A lone arginine stood at one edge of the site, the only basic side chain on a largely nonpolar patch of helix, strand and loop. The target was a C40 family peptidase from Paenibacillus, possibly a single domain of it, and its partner was a 65-residue minibinder. All structures and changes in binding described here came from computation, not experiment.

Target: MKSLGTPYEYGSSRSSTATFDCSDFVRQAYKDALGLTLPADSRQQGDYIKDNGTAVYSIDSLKRGDLVFFMSYKGSSAKSYQGIDKQKQRITHVAIYLGNGQLLHTYSKESGGVIVDQLDGAWVHRFMFGGSVLK

Starting binder: QYPPFTVNGKTFGSSPEYQIPRVIYKIVQKMPKKRAIRTIKRMLKVAPKKEKIFLEALLKEVKKR

Folding the sequences together gives this model.
């Protein structure tokens, strides 16, 4: 397995290789804690959330504990995402929502593992949907 | 149903409200001490009152590492 990027300027996550670290983190956490085996990668995890009927498509609808799914980074401004149909984009990142704009996730080995970030800036523009693993 | 779990001498039950705390507990158990402390403190800033009790217990347990 080869990592496709390093966030030397951490905070502005680069996408495709980080999805393996982030989805593995989510998968392991729920398996260890609840005995719940989520699918292997962020795309399949997103499908799982859509299939279980809990998907929400507004940040304001997110609840603590939801998984949140993001598309690729294309820039820090809303302009970089103008005209994009977000629901047709590939999922490249997943995090656990802690409420009040906080994300619990990992997106590179160089970030030192699991971190808490704000759901702001590019993360808002990259947001696709979220939903509950727990019904 | 999930069995109760204990953090720093406090027991947290099996009810649905403790499912997310249980996930957090397992995540933090795998973190190095300094990162765990920093992460718990960030979570405390936004935690609901009930989860603050859990997170404070978790912080004390990690500090004992």
């Amino acid at each position: 397995m080869k990592s496709l990027g390093t966030p030397y300027e951490y905070g502005s996550s680069r996408s495709s290789t980080a999805t393996f670290d982030c989805s593995d983190f989510v998968r392991q956490a729920y398996k260890d804690a609840l005995g719940l085996t989520l699918p292997a990668d962020s795309r399949q995890q997103g499908d799982y959330i859509k299939d279980n009927g809990t998907a929400v498509y507004s940040i304001d609808s997110l609840k603590r504990g939801d998984l949140v799914f993001f598309m690729s980074y294309k820039g820090s401004s809303a302009k970089s995402y103008q005209g994009i149909d977000k629901q047709k984009q590939r999922i490249t990142h997943v995090a656990i929502y802690l409420g009040n704009g906080q994300l619990l996730h990992t997106y590179s080995k160089e970030s030192g593992g699991v971190i808490v970030d704000q759901l702001d800036g590019a993360w808002v523009h990259r947001f696709m949907f979220g939903g509950s693993v727990l019904k | 149903q999930y069995p109760p779990f204990t953090v720093n001498g406090k027991t947290f039950g099996s009810s649905p409200e403790y499912q997310i705390p249980r996930v957090i507990y397992k995540i933090v158990q795998k973190m190095p001490k300094k990162r765990a402390i920093r992460t718990i403190k960030r979570m405390l800033k936004v935690a609901p009152k009930k989860e603050k009790i859990f997170l404070e217990a978790l912080l004390k347990e990690v500090k004992k590492r």

In the starting model, the binder's first helix lay along the target's helical residues between F25 and L34. Its second helix met the target's strands around Q102 and V116, and its third reached that arginine, R64. Each variant carried mutations in the binder and was compared with the template, the best design up to that point.

It would seem that K to L at position 26 left predicted affinity lower. The lysine had rested against the target's D32 and A33, whereas the leucine variant could not be placed reliably. A positive charge may have suited a position so near an aspartate.

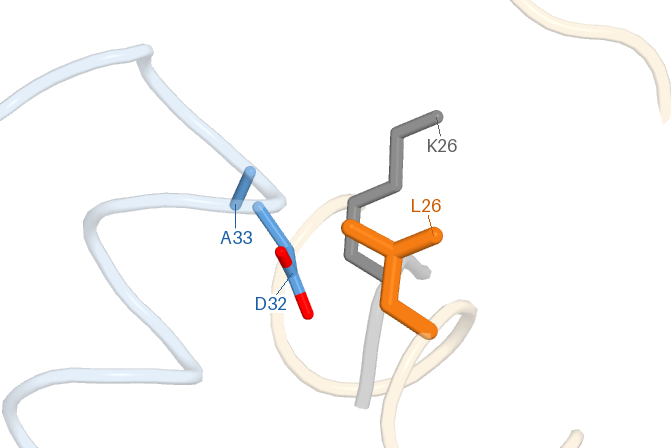
K to L at position 26 beside the target's D32 and A33, with the old side chain gray, the new one orange and target residues blue. Each close-up shows one of several predicted models, with close polar atoms joined by dashes; the text counts only contacts that most of the models share.

After R to I at position 42, the modelled interface was plausibly as stable as before. Isoleucine kept the arginine's contact with the target's V116 but lost its hydrogen bond to that residue's backbone, which suggested the bond was dispensable. The template stayed unchanged.

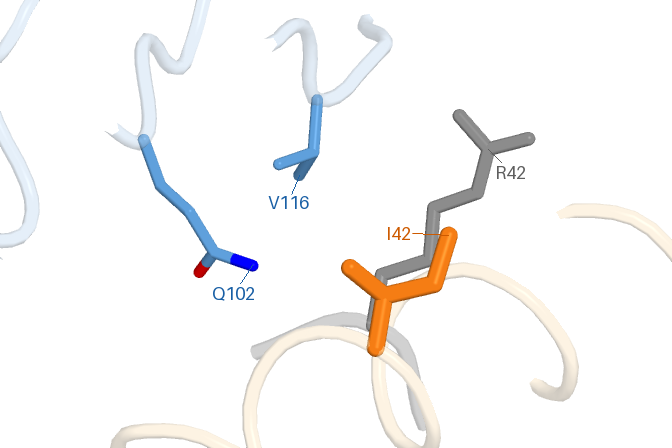
R to I at position 42, with the target's Q102 and V116.

Next to the template, a variant with I to Y at position 27, K to D at 30 and E to D at 51 was predicted to bind worse. Its placement was uncertain. Originally, the binder's I27 touched the target's F25, A29 and V114, while its K30 and E51 formed salt bridges with the target's D32 and R64, respectively. Added bulk, charge reversal or shortened reach could each have been responsible.

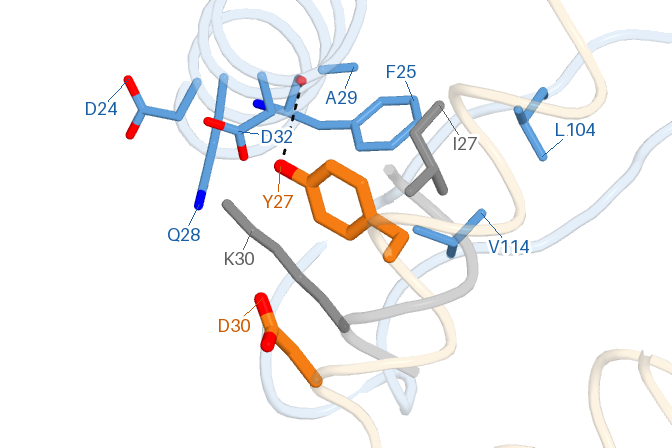
I to Y at position 27 and K to D at 30, near the target's F25, A29, D32 and V114.

Together, I to K at position 27, K to L at 30 and V to L at 46 appeared to leave computed affinity far lower. No dependable binding geometry emerged. The mutations put a positive charge by a nonpolar patch, removed the partner of the target's D32 and enlarged a side chain lying against its N100 and Q102. Their effects could not be separated.

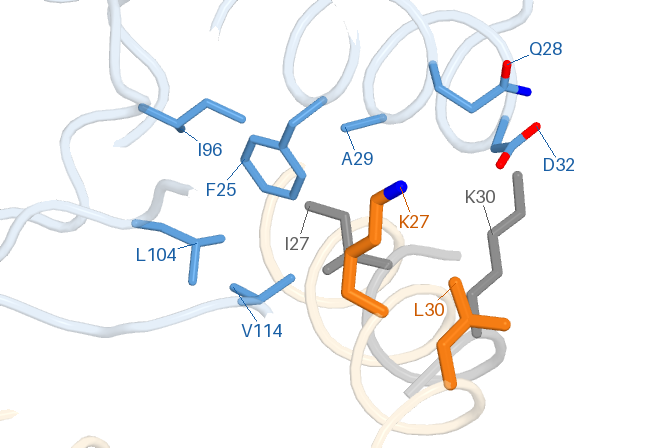
I to K at position 27 and K to L at 30, near the target's F25, A29, D32 and V114.

The modelled interface after Q to K at position 19 and E to N at 51 was plausibly much less stable. The glutamine had touched the target's L34 and L134, and the glutamate had paired with its R64. The new arrangement was unresolved, but adding a positive charge and removing a negative one may both have been unwelcome near that arginine.

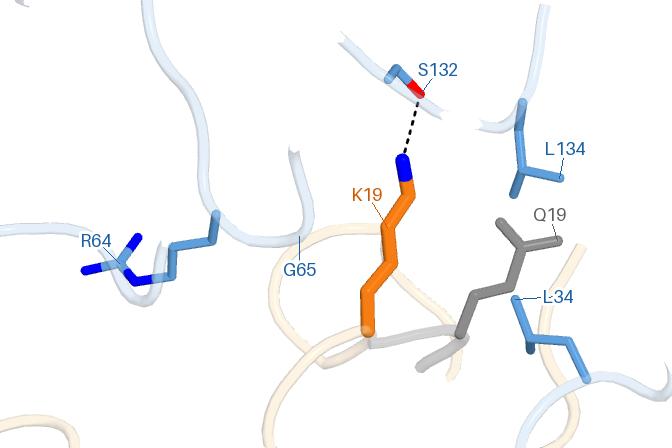
Q to K at position 19, with the target's L34, R64 and L134.

A variant combining R to F at position 22, V to Q at 23 and M to H at 43 was expected to bind far worse than the template. The original residues had covered the target's Y30, A33, L34 and L104. Polar replacements for valine and methionine may have suited these nonpolar partners poorly, though without a trustworthy model no mutation could be singled out.

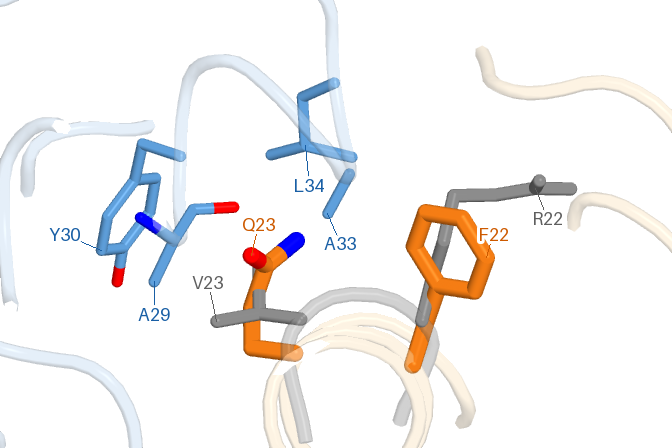
R to F at position 22 and V to Q at 23, overlaid on the earlier design's pose, with the target's Y30, A33 and L34.

E to K at position 51, on its own, seemed to lower predicted affinity. The binder no longer settled into a clear position. Lysine could not replace the glutamate's salt bridge with the target's R64 and would presumably have repelled it.

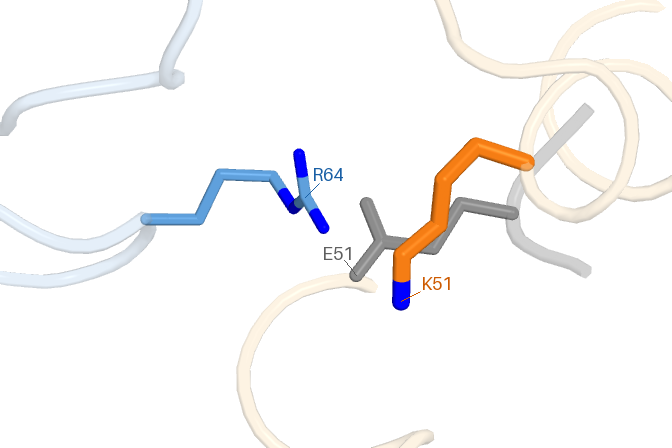
E to K at position 51, with the target's R64.

After I to L at position 20 and V to I at 23, the computed interface was plausibly far more stable. Residue 20 kept its contact with the target's G65 and exchanged L134 for R64 and L98. Residue 23 still met the target's Y30, A33 and L34, now with an extra carbon, while the binder's M43 left the target's L104. Closer nonpolar fit was a likely explanation, though neither mutation was tested alone. This variant became the template.

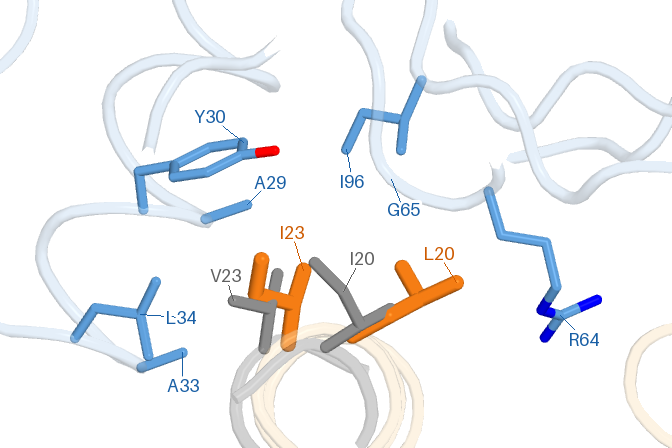
I to L at position 20 and V to I at 23, with the target's Y30, A33, L34, R64 and G65.

Against that template, the variant with T to D at position 39 was predicted to bind better. Threonine had only grazed the target's V116, whereas aspartate lay against both I115 and V116. The binder's I24 and I27 also gained contact with the target's L98 and L104, respectively, although its K26 left the target's D32. The benefit may thus have come from overall seating more than from charge. The mutation was carried forward.

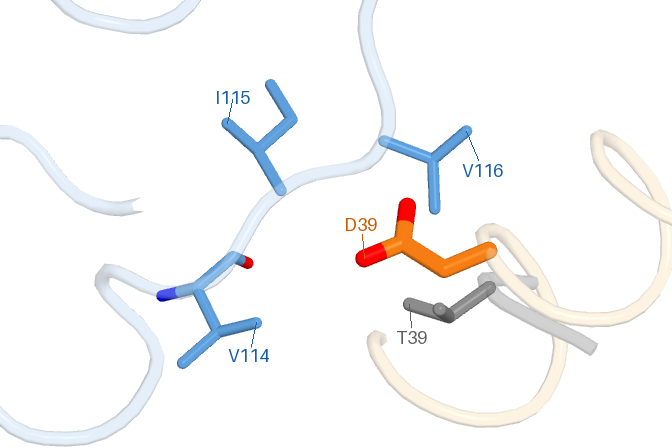
T to D at position 39, with the target's V114, I115 and V116.

It would seem that Y to P at position 2 reduced modelled affinity. Proline still touched the target's L34 but lost the hydrogen bond to its backbone. Either that loss or proline's constraint on the binder's loop might have been the cause.

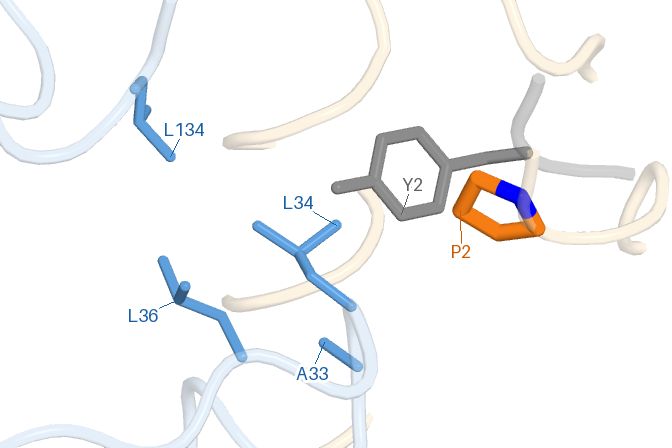
Y to P at position 2, with the target's A33, L34, L36 and L134.

With I to E at position 27, D to N at 39 and A to Q at 47, the predicted interface was plausibly more stable. The asparagine added hydrogen bonds to the backbone of the target's V114 and V116. Where alanine had hardly reached the target's N100, glutamine bonded to N100, Q102 and the backbone of G99. The glutamate kept the target's F25 and A29, lost L104 and V114, and sat near the like charge of D32. The amides, which both donate and accept hydrogen bonds, offered the readiest explanation, but credit could not be divided. All three mutations entered the template.

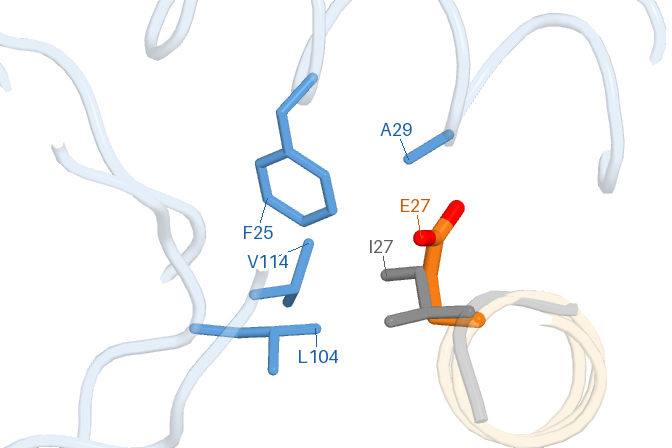
I to E at position 27, with the target's F25, A29, L104 and V114.

The variant with K to R at position 30 was computed to bind about as well as the template. Arginine preserved the salt bridge with the target's D32 and also touched its Q28, and the binder's E27 no longer crowded D32. Either basic residue apparently served, and lysine was retained.

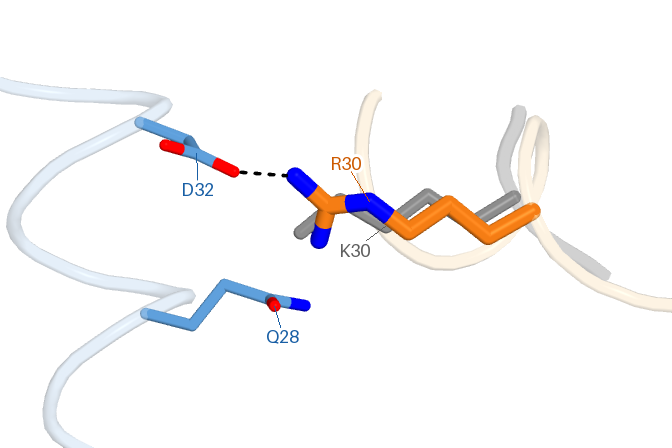
K to R at position 30, with the target's Q28 and D32.

Combining I to M at position 23, E to D at 27 and M to L at 31 seemed to leave predicted affinity much lower. Residue 23 traded the target's L34 for A29, residue 27 traded A29 for V114, and residue 31 lost V114 without finding a lasting partner. The binder's I24 and K26 also left the target's L98 and A33, respectively. These conservative mutations may have jointly unseated the first helix.

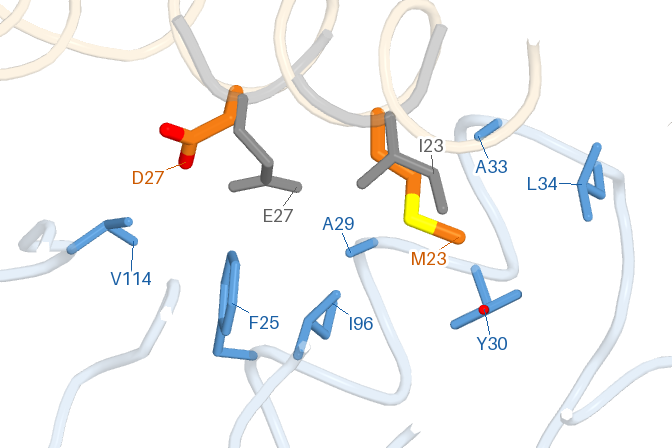
I to M at position 23 and E to D at 27, with the target's F25, A29, Y30, A33, L34 and V114.

The modelled interface after I to S at position 24 was plausibly far less stable. Isoleucine had leaned on the target's L98, and with serine the binder had no convincing placement. The small polar group probably failed to cover that leucine, and may also have weakened the binder's own fold.

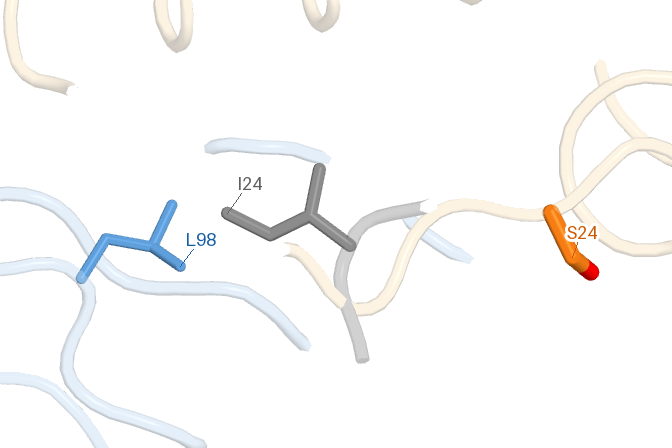
I to S at position 24, overlaid on the earlier design's pose, with the target's L98.

Next to the template, the variant with Y to V at position 2 was expected to bind about equally well. Like proline, valine touched the target's L34 without the hydrogen bond, so losing that bond seemed insufficient to explain proline's result. Possibly in compensation, the binder's R22 now bonded to the backbone of the target's A33, though its I23 lost the target's L34. Tyrosine stayed.

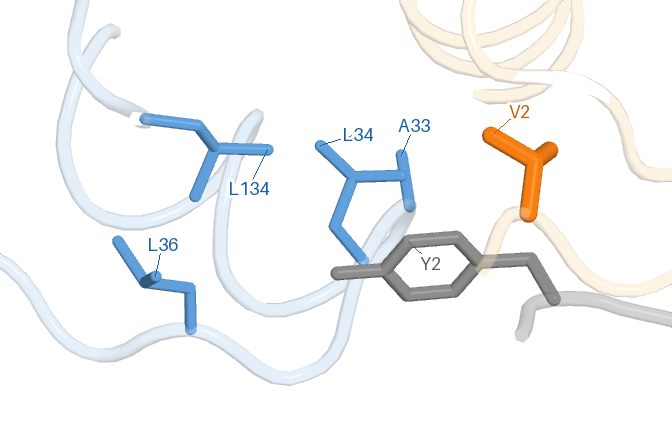
Y to V at position 2, with the target's A33, L34, L36 and L134.

N to R at position 39 appeared to lower computed affinity sharply. Arginine still lay against the target's I115 and V116 and bonded to the V114 backbone, but lost the bond to V116. The binder's I23 and E27 also lost the target's L34 and A29, respectively. Since aspartate had been accepted without those hydrogen bonds, arginine's length or positive charge was the likelier problem.

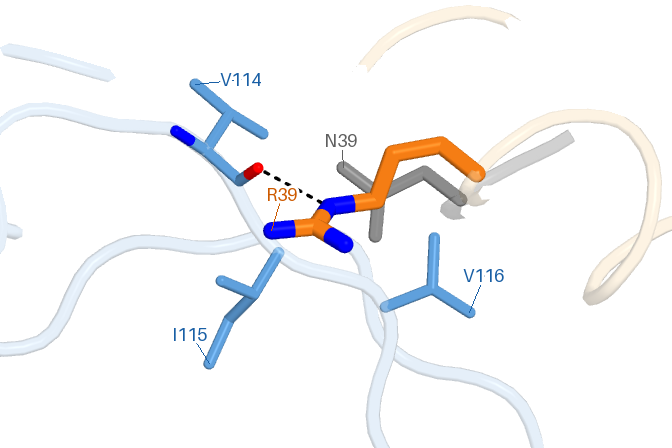
N to R at position 39, with the target's V114, I115 and V116.

After R to A at position 35 and R to K at 42, the predicted interface was plausibly as stable as before. Residue 35 gave up its hydrogen bond to the backbone of the target's G112 and kept no regular contact, while the lysine reproduced the old contacts with the target's Q102 and V116. The bond to G112 seemed expendable, and the template stood.

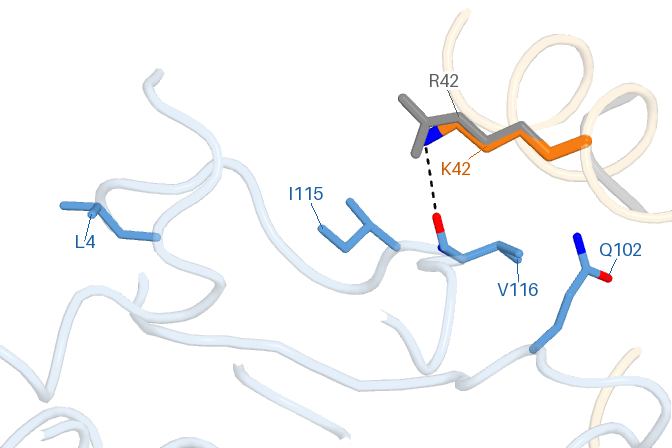
R to K at position 42, with the target's L4, Q102, I115 and V116.

The variant with E to M at position 27 was predicted to bind worse than the template. Methionine touched the target's F25 and A29 just as glutamate had, and removed the like charge near its D32. The contacts did not explain the loss.

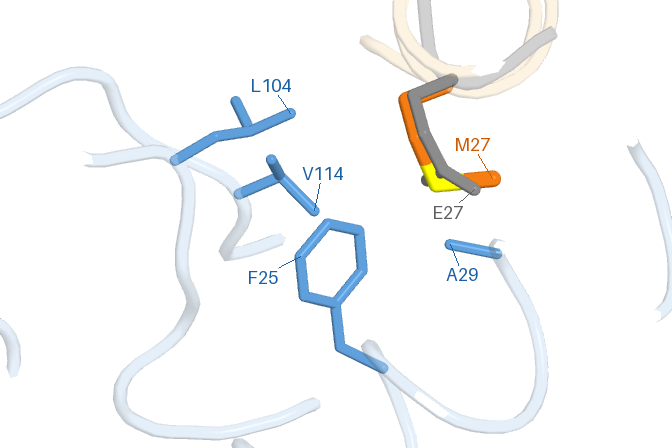
E to M at position 27, with the target's F25, A29, L104 and V114.

It would seem that R to K at position 42, alone, left modelled affinity about where it was. The residue's backbone still bonded to the target's Q102, and both the contact and the hydrogen bond with the target's V116 survived. One long basic side chain evidently stood in for another, and arginine was kept.

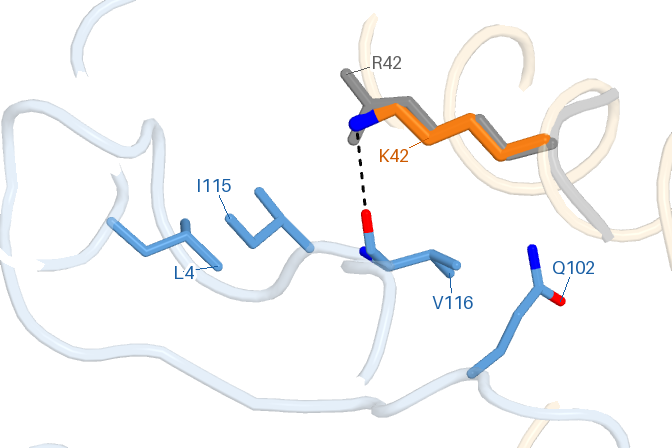
R to K at position 42, with the target's L4, Q102, I115 and V116.

The best design overall carried the mutations to L20, I23, E27, N39 and Q47. It was predicted to bind far better than the starting design, with a confidently modelled interface.

Final binder: QYPPFTVNGKTFGSSPEYQLPRIIYKEVQKMPKKRAIRNIKRMLKVQPKKEKIFLEALLKEVKKR

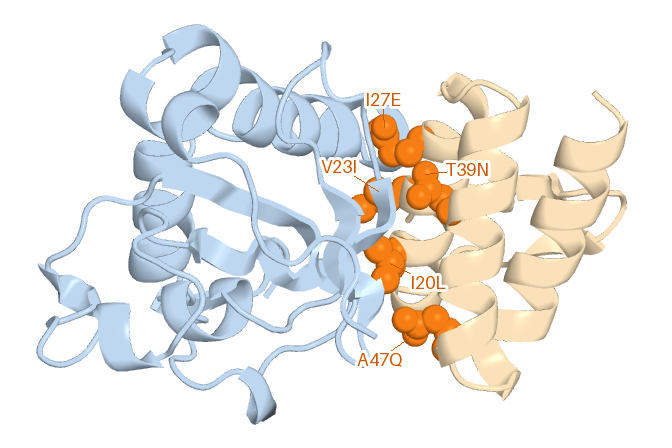
The final complex, with the target pale blue, the binder pale orange and side chains that differ from the start as orange spheres.

The predictions favored an aliphatic face on the binder's first helix: leucine at 20 and isoleucines at 23 and 24, covering the target's L98 and its Y30, A33 and L34. On the other side they favored amides, asparagine at 39 against the backbone of the target's V114 and V116, and glutamine at 47 by its G99, N100 and Q102. Apart from position 24, these preferences came from combined mutations.

Around that center, the models favored glutamate at binder position 51 opposite the target's R64, lysine or arginine at 30 opposite its D32, lysine over leucine at 26, and glutamate over methionine at 27. Binder positions 35 and 42 appeared tolerant, and position 2 accepted tyrosine or valine. The predictions argued against proline at 2, lysine at 51 and, most strongly, serine at 24 or arginine at 39.